Nanobody substitutions against an arsR-type protein

A helix-borne lysine stands out at this site, met by an aspartate and two aromatic rings of the starting nanobody. It belongs to the target, an HTH arsR-type domain-containing protein from Bacteria candidate phyla. All structures and changes in binding described here come from computation, not measurement.

Target: MMIDMFKALAEENRLKIVELLSKGSLCVCEIEKKVKLPQNLVSHHLGVLKEAGIIENCRCGKNNYYSLNKNGLHNIIKALNKIGGNNEN

Starting nanobody: QVKLEESGGGLVQAGGSLRLSCAASGSTSSINFLGWFRQAPGKEREFVADINPESGNTYYADSVKGRFTIYRDNYKNTVYLQMNSLKPEDTAVYYCNALVLRQLRLYWGQGTQVTVSS

Predicted starting complex, target first:
Amino acid sequence: MMIDMFKALAEENRLKIVELLSKGSLCVCEIEKKVKLPQNLVSHHLGVLKEAGIIENCRCGKNNYYSLNKNGLHNIIKALNKIGGNNEN
Amino acid sequence: QVKLEESGGGLVQAGGSLRLSCAASGSTSSINFLGWFRQAPGKEREFVADINPESGNTYYADSVKGRFTIYRDNYKNTVYLQMNSLKPEDTAVYYCNALVLRQLRLYWGQGTQVTVSS
Repeated sequence: MMIDMFKALAEENRLKIVELLSKGSLCVCEIEKKVKLPQNLVSHHLGVLKEAGIIENCRCGKNNYYSLNKNGLHNIIKALNKIGGNNEN
Repeated sequence: QVKLEESGGGLVQAGGSLRLSCAASGSTSSINFLGWFRQAPGKEREFVADINPESGNTYYADSVKGRFTIYRDNYKNTVYLQMNSLKPEDTAVYYCNALVLRQLRLYWGQGTQVTVSS
């Protein structure tokens, strides 16, 4: 749940992927080009992010597109707010 | 580091409008989402709306969709929340919020009170 989300984000390439997807949906090939990683590693990272509820995919014809899951972002924000109690608003 | 400054809150009659502003300063190029949460007395802070400052993509809570509009200054780290058709249920302290994913960190403003009278 919350710990799984932090584990999923605690990797530089996965953070980069989330940043890219914050700008719009992308297919796997576009993500590969932008993060400059082999397809099998990108697919692994996407799987970890999807399982944590941070991203979601839509199969549009033969293409598989990924985008941010809005609920996952809200949950990340809530978790960070709880952990950051020493930096409270 | 990021600093957030809200303005634009106040008292308004039901059905009225307000526009909130949030100016971000500091390391603003690292901000992935900039937007608004609100907290009514005795309730948890809830998401209202945000925008990706780079792409312009916007996101809204269902409770405000169609009534609130978030938009950005084209060249700056300022976002606006246009709140139309206000209801007493919108009464809350509205907090500006910035998410920096690279730091896994949230930044908050001090809040601005919005009060909607019936």

Numbering runs sequentially along each chain, not by an antibody scheme. Each round alters the template, the best design so far, and is compared with it.

Round 1. What does R102->Q do in CDR3? Prediction: the calculation has no real preference, so the template stays. The arginine forms salt bridges with target E12 and E19, whereas glutamine finds no lasting partner and the pose shifts. Those charge pairs appear dispensable.

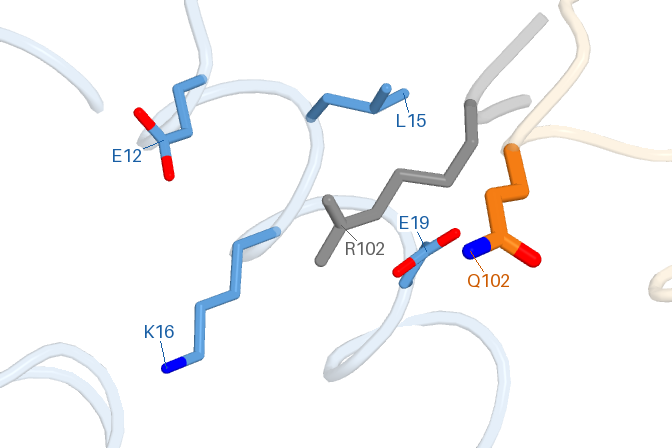
R102->Q near target E12, L15 and E19, with the old side chain gray, the new one orange and target residues blue. Throughout, dashed lines are the polar contacts of just the one model drawn; only those that persist from model to model count as bonds in the text.

Round 2. How does N52->V fare in CDR2? Prediction: it is about as good a predicted binder, and the template is unchanged. Asparagine hydrogen-bonds to the side chain and backbone of target S22; valine only grazes S22 and K23. The pose shifts, and new contacts with target K70, N71 and H74 may offset the loss.

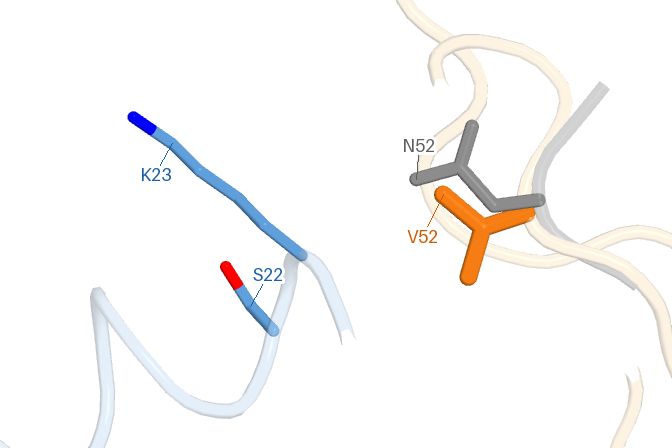
N52->V beside target S22 and K23, with the old binder laid onto the new pose.

Round 3. What follows from S55->N in CDR2? Prediction: this is a better predicted binder and becomes the template. Serine rests against target K23, at the end of a helix, while the longer asparagine hydrogen-bonds to its backbone. The pose also shifts, trading the same contacts elsewhere as in round 2, so the new hydrogen bond is the likelier source of the gain.

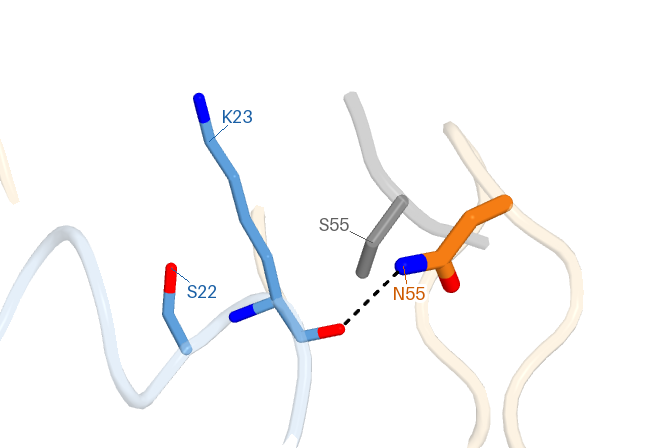
S55->N beside target S22 and K23.

Round 4. What happens with D50->S in CDR2? Prediction: the calculation strongly disfavors it, and it is dropped. Aspartate forms a salt bridge with target K70, which neutral serine cannot do. The variant has no reliable pose, suggesting that this charge pair helps anchor the nanobody.

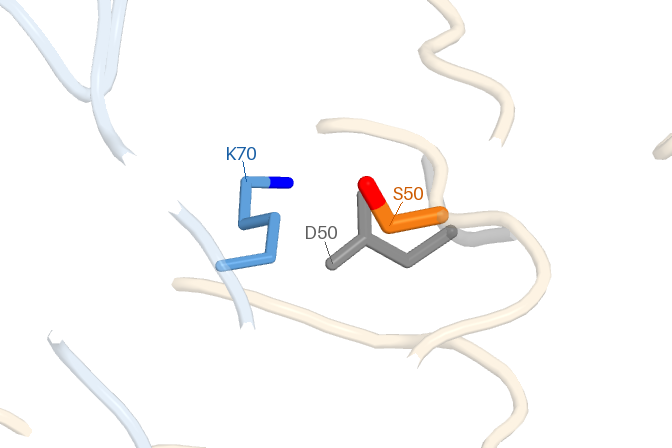
D50->S near target K70, with the variant laid onto the template's pose.

Round 5. How does L101->W compare in CDR3? Prediction: a poorer predicted binder results, and leucine stays. Leucine packs against target V18, and tryptophan keeps that contact while also reaching L73. The added contact does not explain the decline, though the bulky ring may fit awkwardly between these helices.

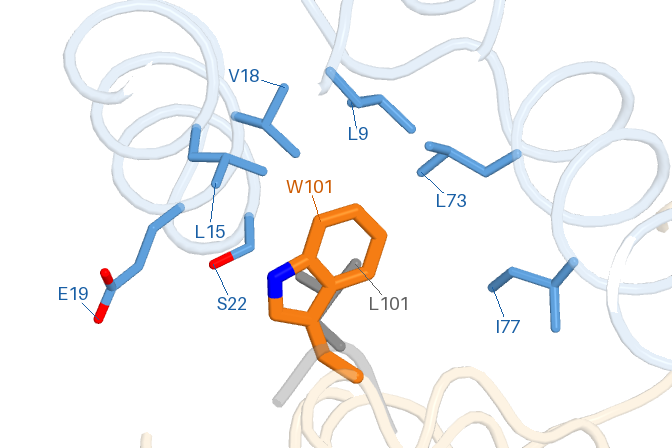
L101->W among target residues including V18, E19 and L73.

Round 6. And L101->Y at the same position? Prediction: it is a much poorer predicted binder and is discarded. Tyrosine loses leucine's contact with target V18 and settles on nothing else, while binder N52 loses its hydrogen bond to the target S22 backbone. A rigid ring with a polar tip seems ill suited to this nonpolar spot.

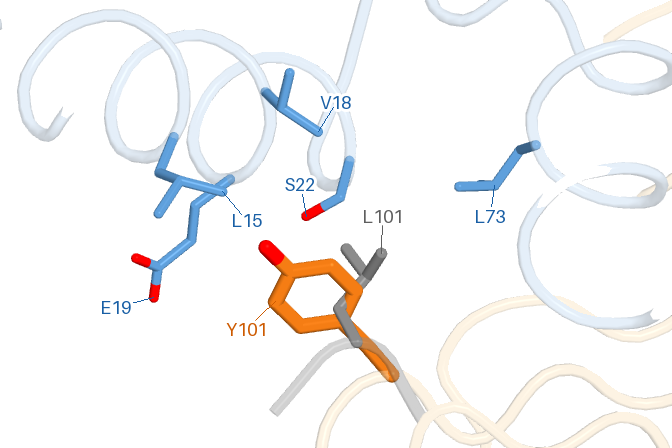
L101->Y near target V18, E19 and L73.

Round 7. What is the effect of L104->Y in CDR3? Prediction: it is heavily disfavored by the calculation, so the template stands. Leucine packs on target L80. Tyrosine instead lies against target L9 and L15 and hydrogen-bonds to the L9 backbone, while binder W108 leaves target H74. The contacts alone do not account for so large a fall.

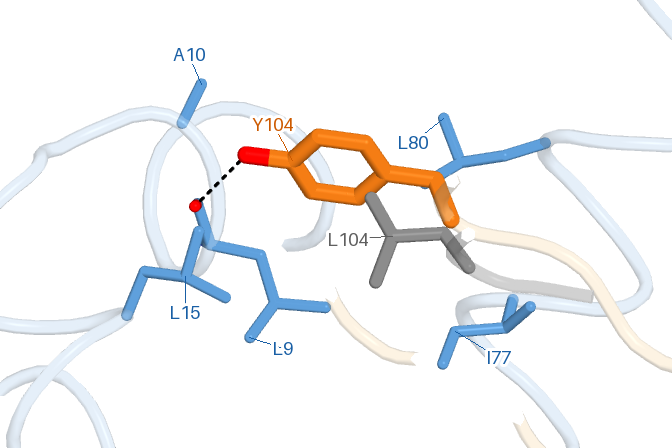
L104->Y near target L9, L15 and L80.

Round 8. Where does D50->E in CDR2 lead? Prediction: to a far poorer predicted binder, which is set aside. Glutamate retains the charge that pairs with target K70, yet no dependable pose emerges. Taken with round 4, this suggests the position needs both the charge and aspartate's shorter reach.

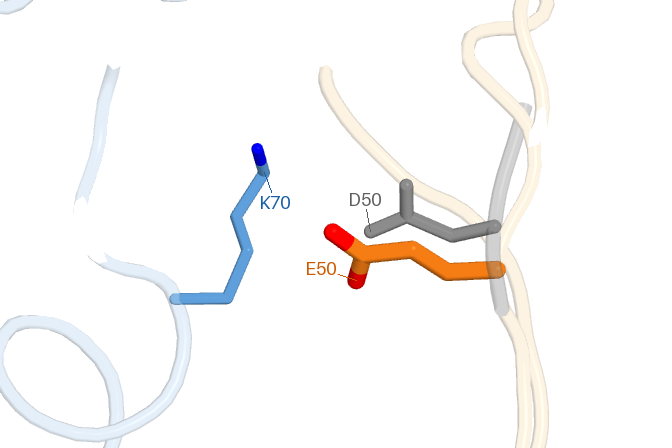
D50->E beside target K70.

Round 9. What does F33->Y do in CDR1? Prediction: the calculation disfavors it sharply, and it is not kept. Both rings pack on target S22, L68 and K70, and tyrosine adds a hydrogen bond to the S22 backbone. Binder L106 loses touch with target K78. Burying the hydroxyl may cost more than its bond repays.

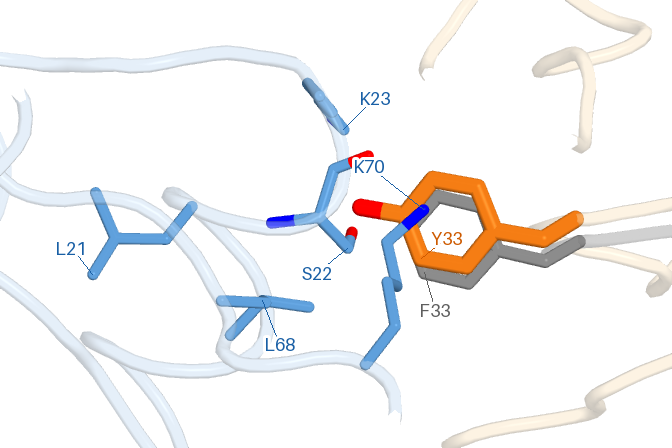
F33->Y among target residues including S22, L68 and K70.

Round 10. How does Y59->R fare in CDR2? Prediction: this is a much poorer predicted binder, leaving the template as it is. Tyrosine only brushes target S22, K23, G24 and K70, and with arginine the pose becomes uncertain. A positive charge near two target lysines is plausibly repelled.

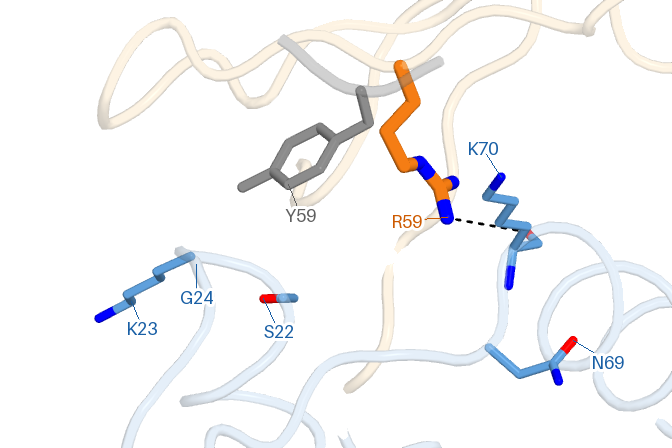
Y59->R near target K23, G24 and K70.

Round 11. What about F33->S in CDR1? Prediction: it is strongly disfavored by the calculation and goes no further. Serine gives up the ring's packing on target S22 and L68 and scarcely reaches K70. Binder N52 also loses its bond to the target S22 backbone. A small polar residue probably leaves this space underfilled.

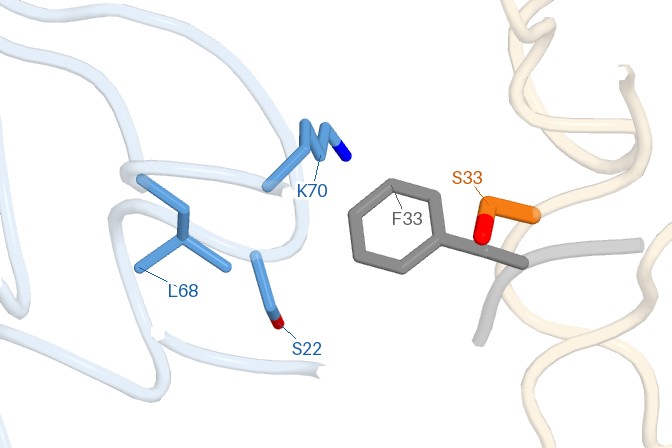
F33->S near target S22, L68 and K70.

Round 12. What happens when F33->Y in CDR1 joins L106->F in CDR3? Prediction: the pair is neither favored nor disfavored, and neither substitution is adopted. Y33 hydrogen-bonds to the target S22 backbone and packs on K70, without L68. Position 106 keeps target H74 and I77 but exchanges K78 for L73. Since F33->Y alone fares so badly, F106 appears to compensate, though its effect by itself is untested.

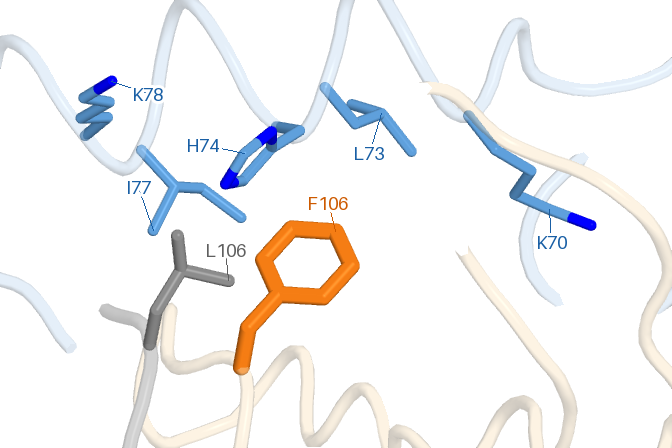
L106->F beside target L73, H74, I77 and K78.

Round 13. What comes of L101->K in CDR3? Prediction: a far poorer predicted binder, so leucine remains. No trustworthy pose is found. Although target E19 is nearby, lysine probably brings its charge into the nonpolar space where leucine meets target V18.

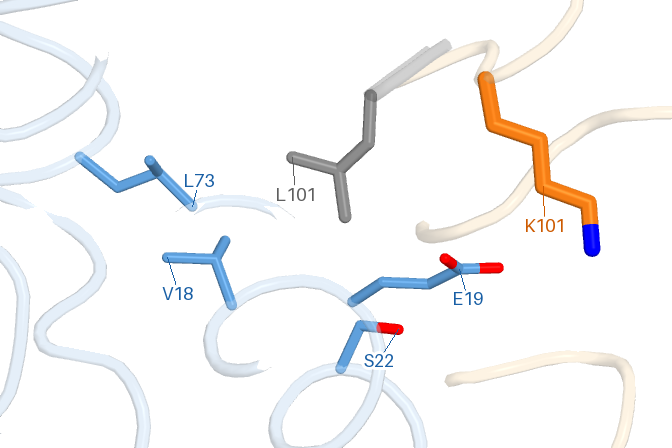
L101->K near target V18 and E19, with the variant laid onto the template's pose.

Round 14. How does N52->Y compare in CDR2? Prediction: the calculation disfavors it by a wide margin, and the template holds. Tyrosine trades the hydrogen bond to the target S22 backbone for packing on K23. Valine also loses that bond yet is tolerated on the starting design, so bulk is the more probable problem.

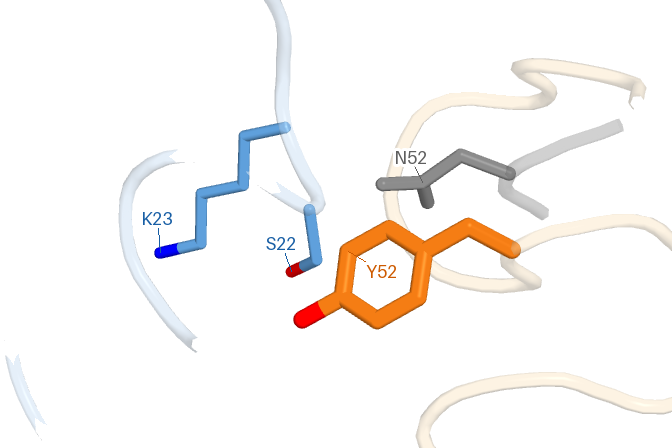
N52->Y beside target S22 and K23.

Round 15. What does F33->L do in CDR1? Prediction: the calculation favors it, making this the new template. Leucine keeps the packing on target S22 and K70 but lets go of L68. Binder E54 gains a salt bridge with target K23, and binder Y59 gains hydrogen bonds to the target S22 and K23 backbone. A smaller but still hydrophobic side chain may let CDR2 settle closer.

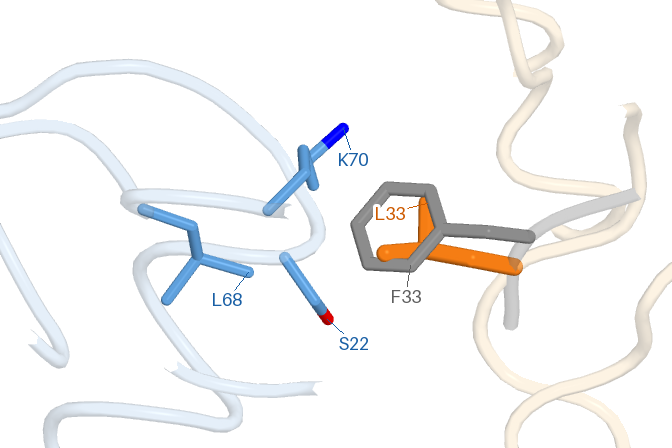
F33->L near target S22, L68 and K70.

Round 16. What is the result of L101->Q in CDR3? Prediction: it is a much poorer predicted binder and is not carried forward. Leucine now packs on target V18 and E19, whereas the glutamine variant cannot be placed with confidence. Glutamine is close in size but polar, which points to a need for hydrophobic character as well as shape.

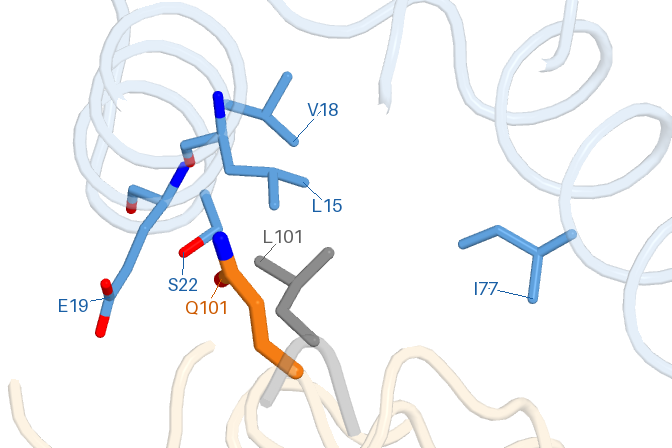
L101->Q near target V18 and E19, with the variant laid onto the template's pose.

Round 17. How do Y59->E in CDR2 and L106->Q in CDR3 fare together? Prediction: they give a better predicted binder, and both enter the template. Position 59 exchanges hydrogen bonds to the target backbone at S22, K23 and G24 for a salt bridge with K70. Q106 keeps leucine's packing on target H74 and I77, loses K78 and N81, and hydrogen-bonds to H74 and E88. Both look chemically complementary, but neither is tested alone, so the credit cannot be divided.

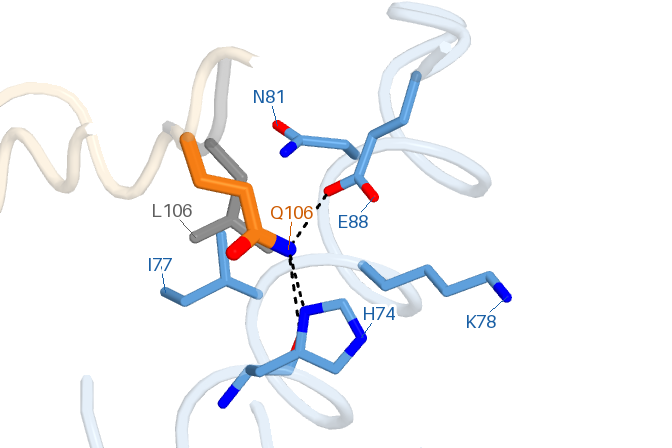
L106->Q beside target H74, I77 and E88.

Round 18. What follows from L33->V in CDR1 with L101->Y in CDR3? Prediction: the combination is strongly disfavored by the calculation, and the template is retained. The two leucines pack on target S22 and K70 and on V18 and E19, respectively; the variant has no convincing pose. L101->Y is already damaging in round 6, so valine's own effect remains unknown.

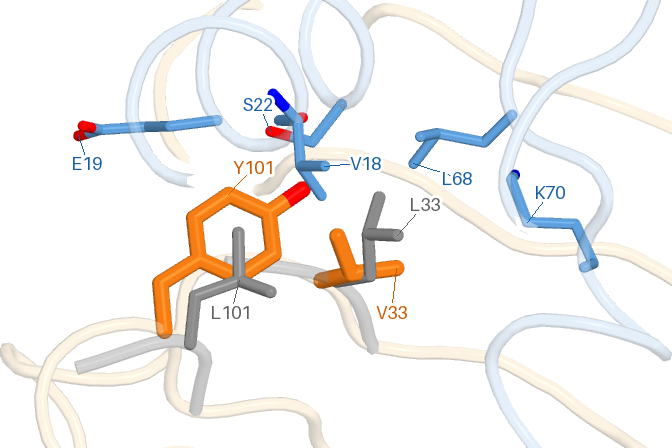
L33->V and L101->Y near target V18, E19, S22 and K70, with the variant laid onto the template's pose.

The best design overall is the round 17 template, carrying F33->L, S55->N, Y59->E and L106->Q. It is a far better predicted binder than the start, and its interface is modelled with confidence.

Final nanobody: QVKLEESGGGLVQAGGSLRLSCAASGSTSSINLLGWFRQAPGKEREFVADINPENGNTEYADSVKGRFTIYRDNYKNTVYLQMNSLKPEDTAVYYCNALVLRQLRQYWGQGTQVTVSS

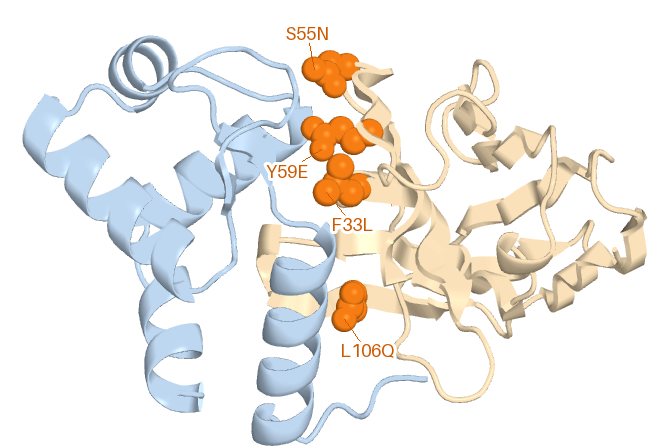
The whole final complex, with the target pale blue, the binder pale orange and side chains that differ from the start as orange spheres.

The predictions favor a binder that surrounds target K70 with negative charge and nonpolar packing. That means aspartate at binder position 50, leucine at 33 and the framework ring of F47, with glutamate at 59 supported as part of a pair. At the helix end formed by target S22 and K23, they favor compact hydrogen-bonding residues such as N52 and N55, alongside the salt bridge from binder E54.

In CDR3, the predictions favor leucine at 101 against target V18 and E19, and leucine at 104 against target L9 and I77. Glutamine at 106, the other half of that pair, suits the more polar surface at target H74 and E88. The substitutions to avoid are serine or glutamate at binder 50, arginine at 59, tyrosine at 52 or 104, aromatic or polar residues at 101, and serine or tyrosine on its own at 33. Throughout, fit appears to matter more than added contacts.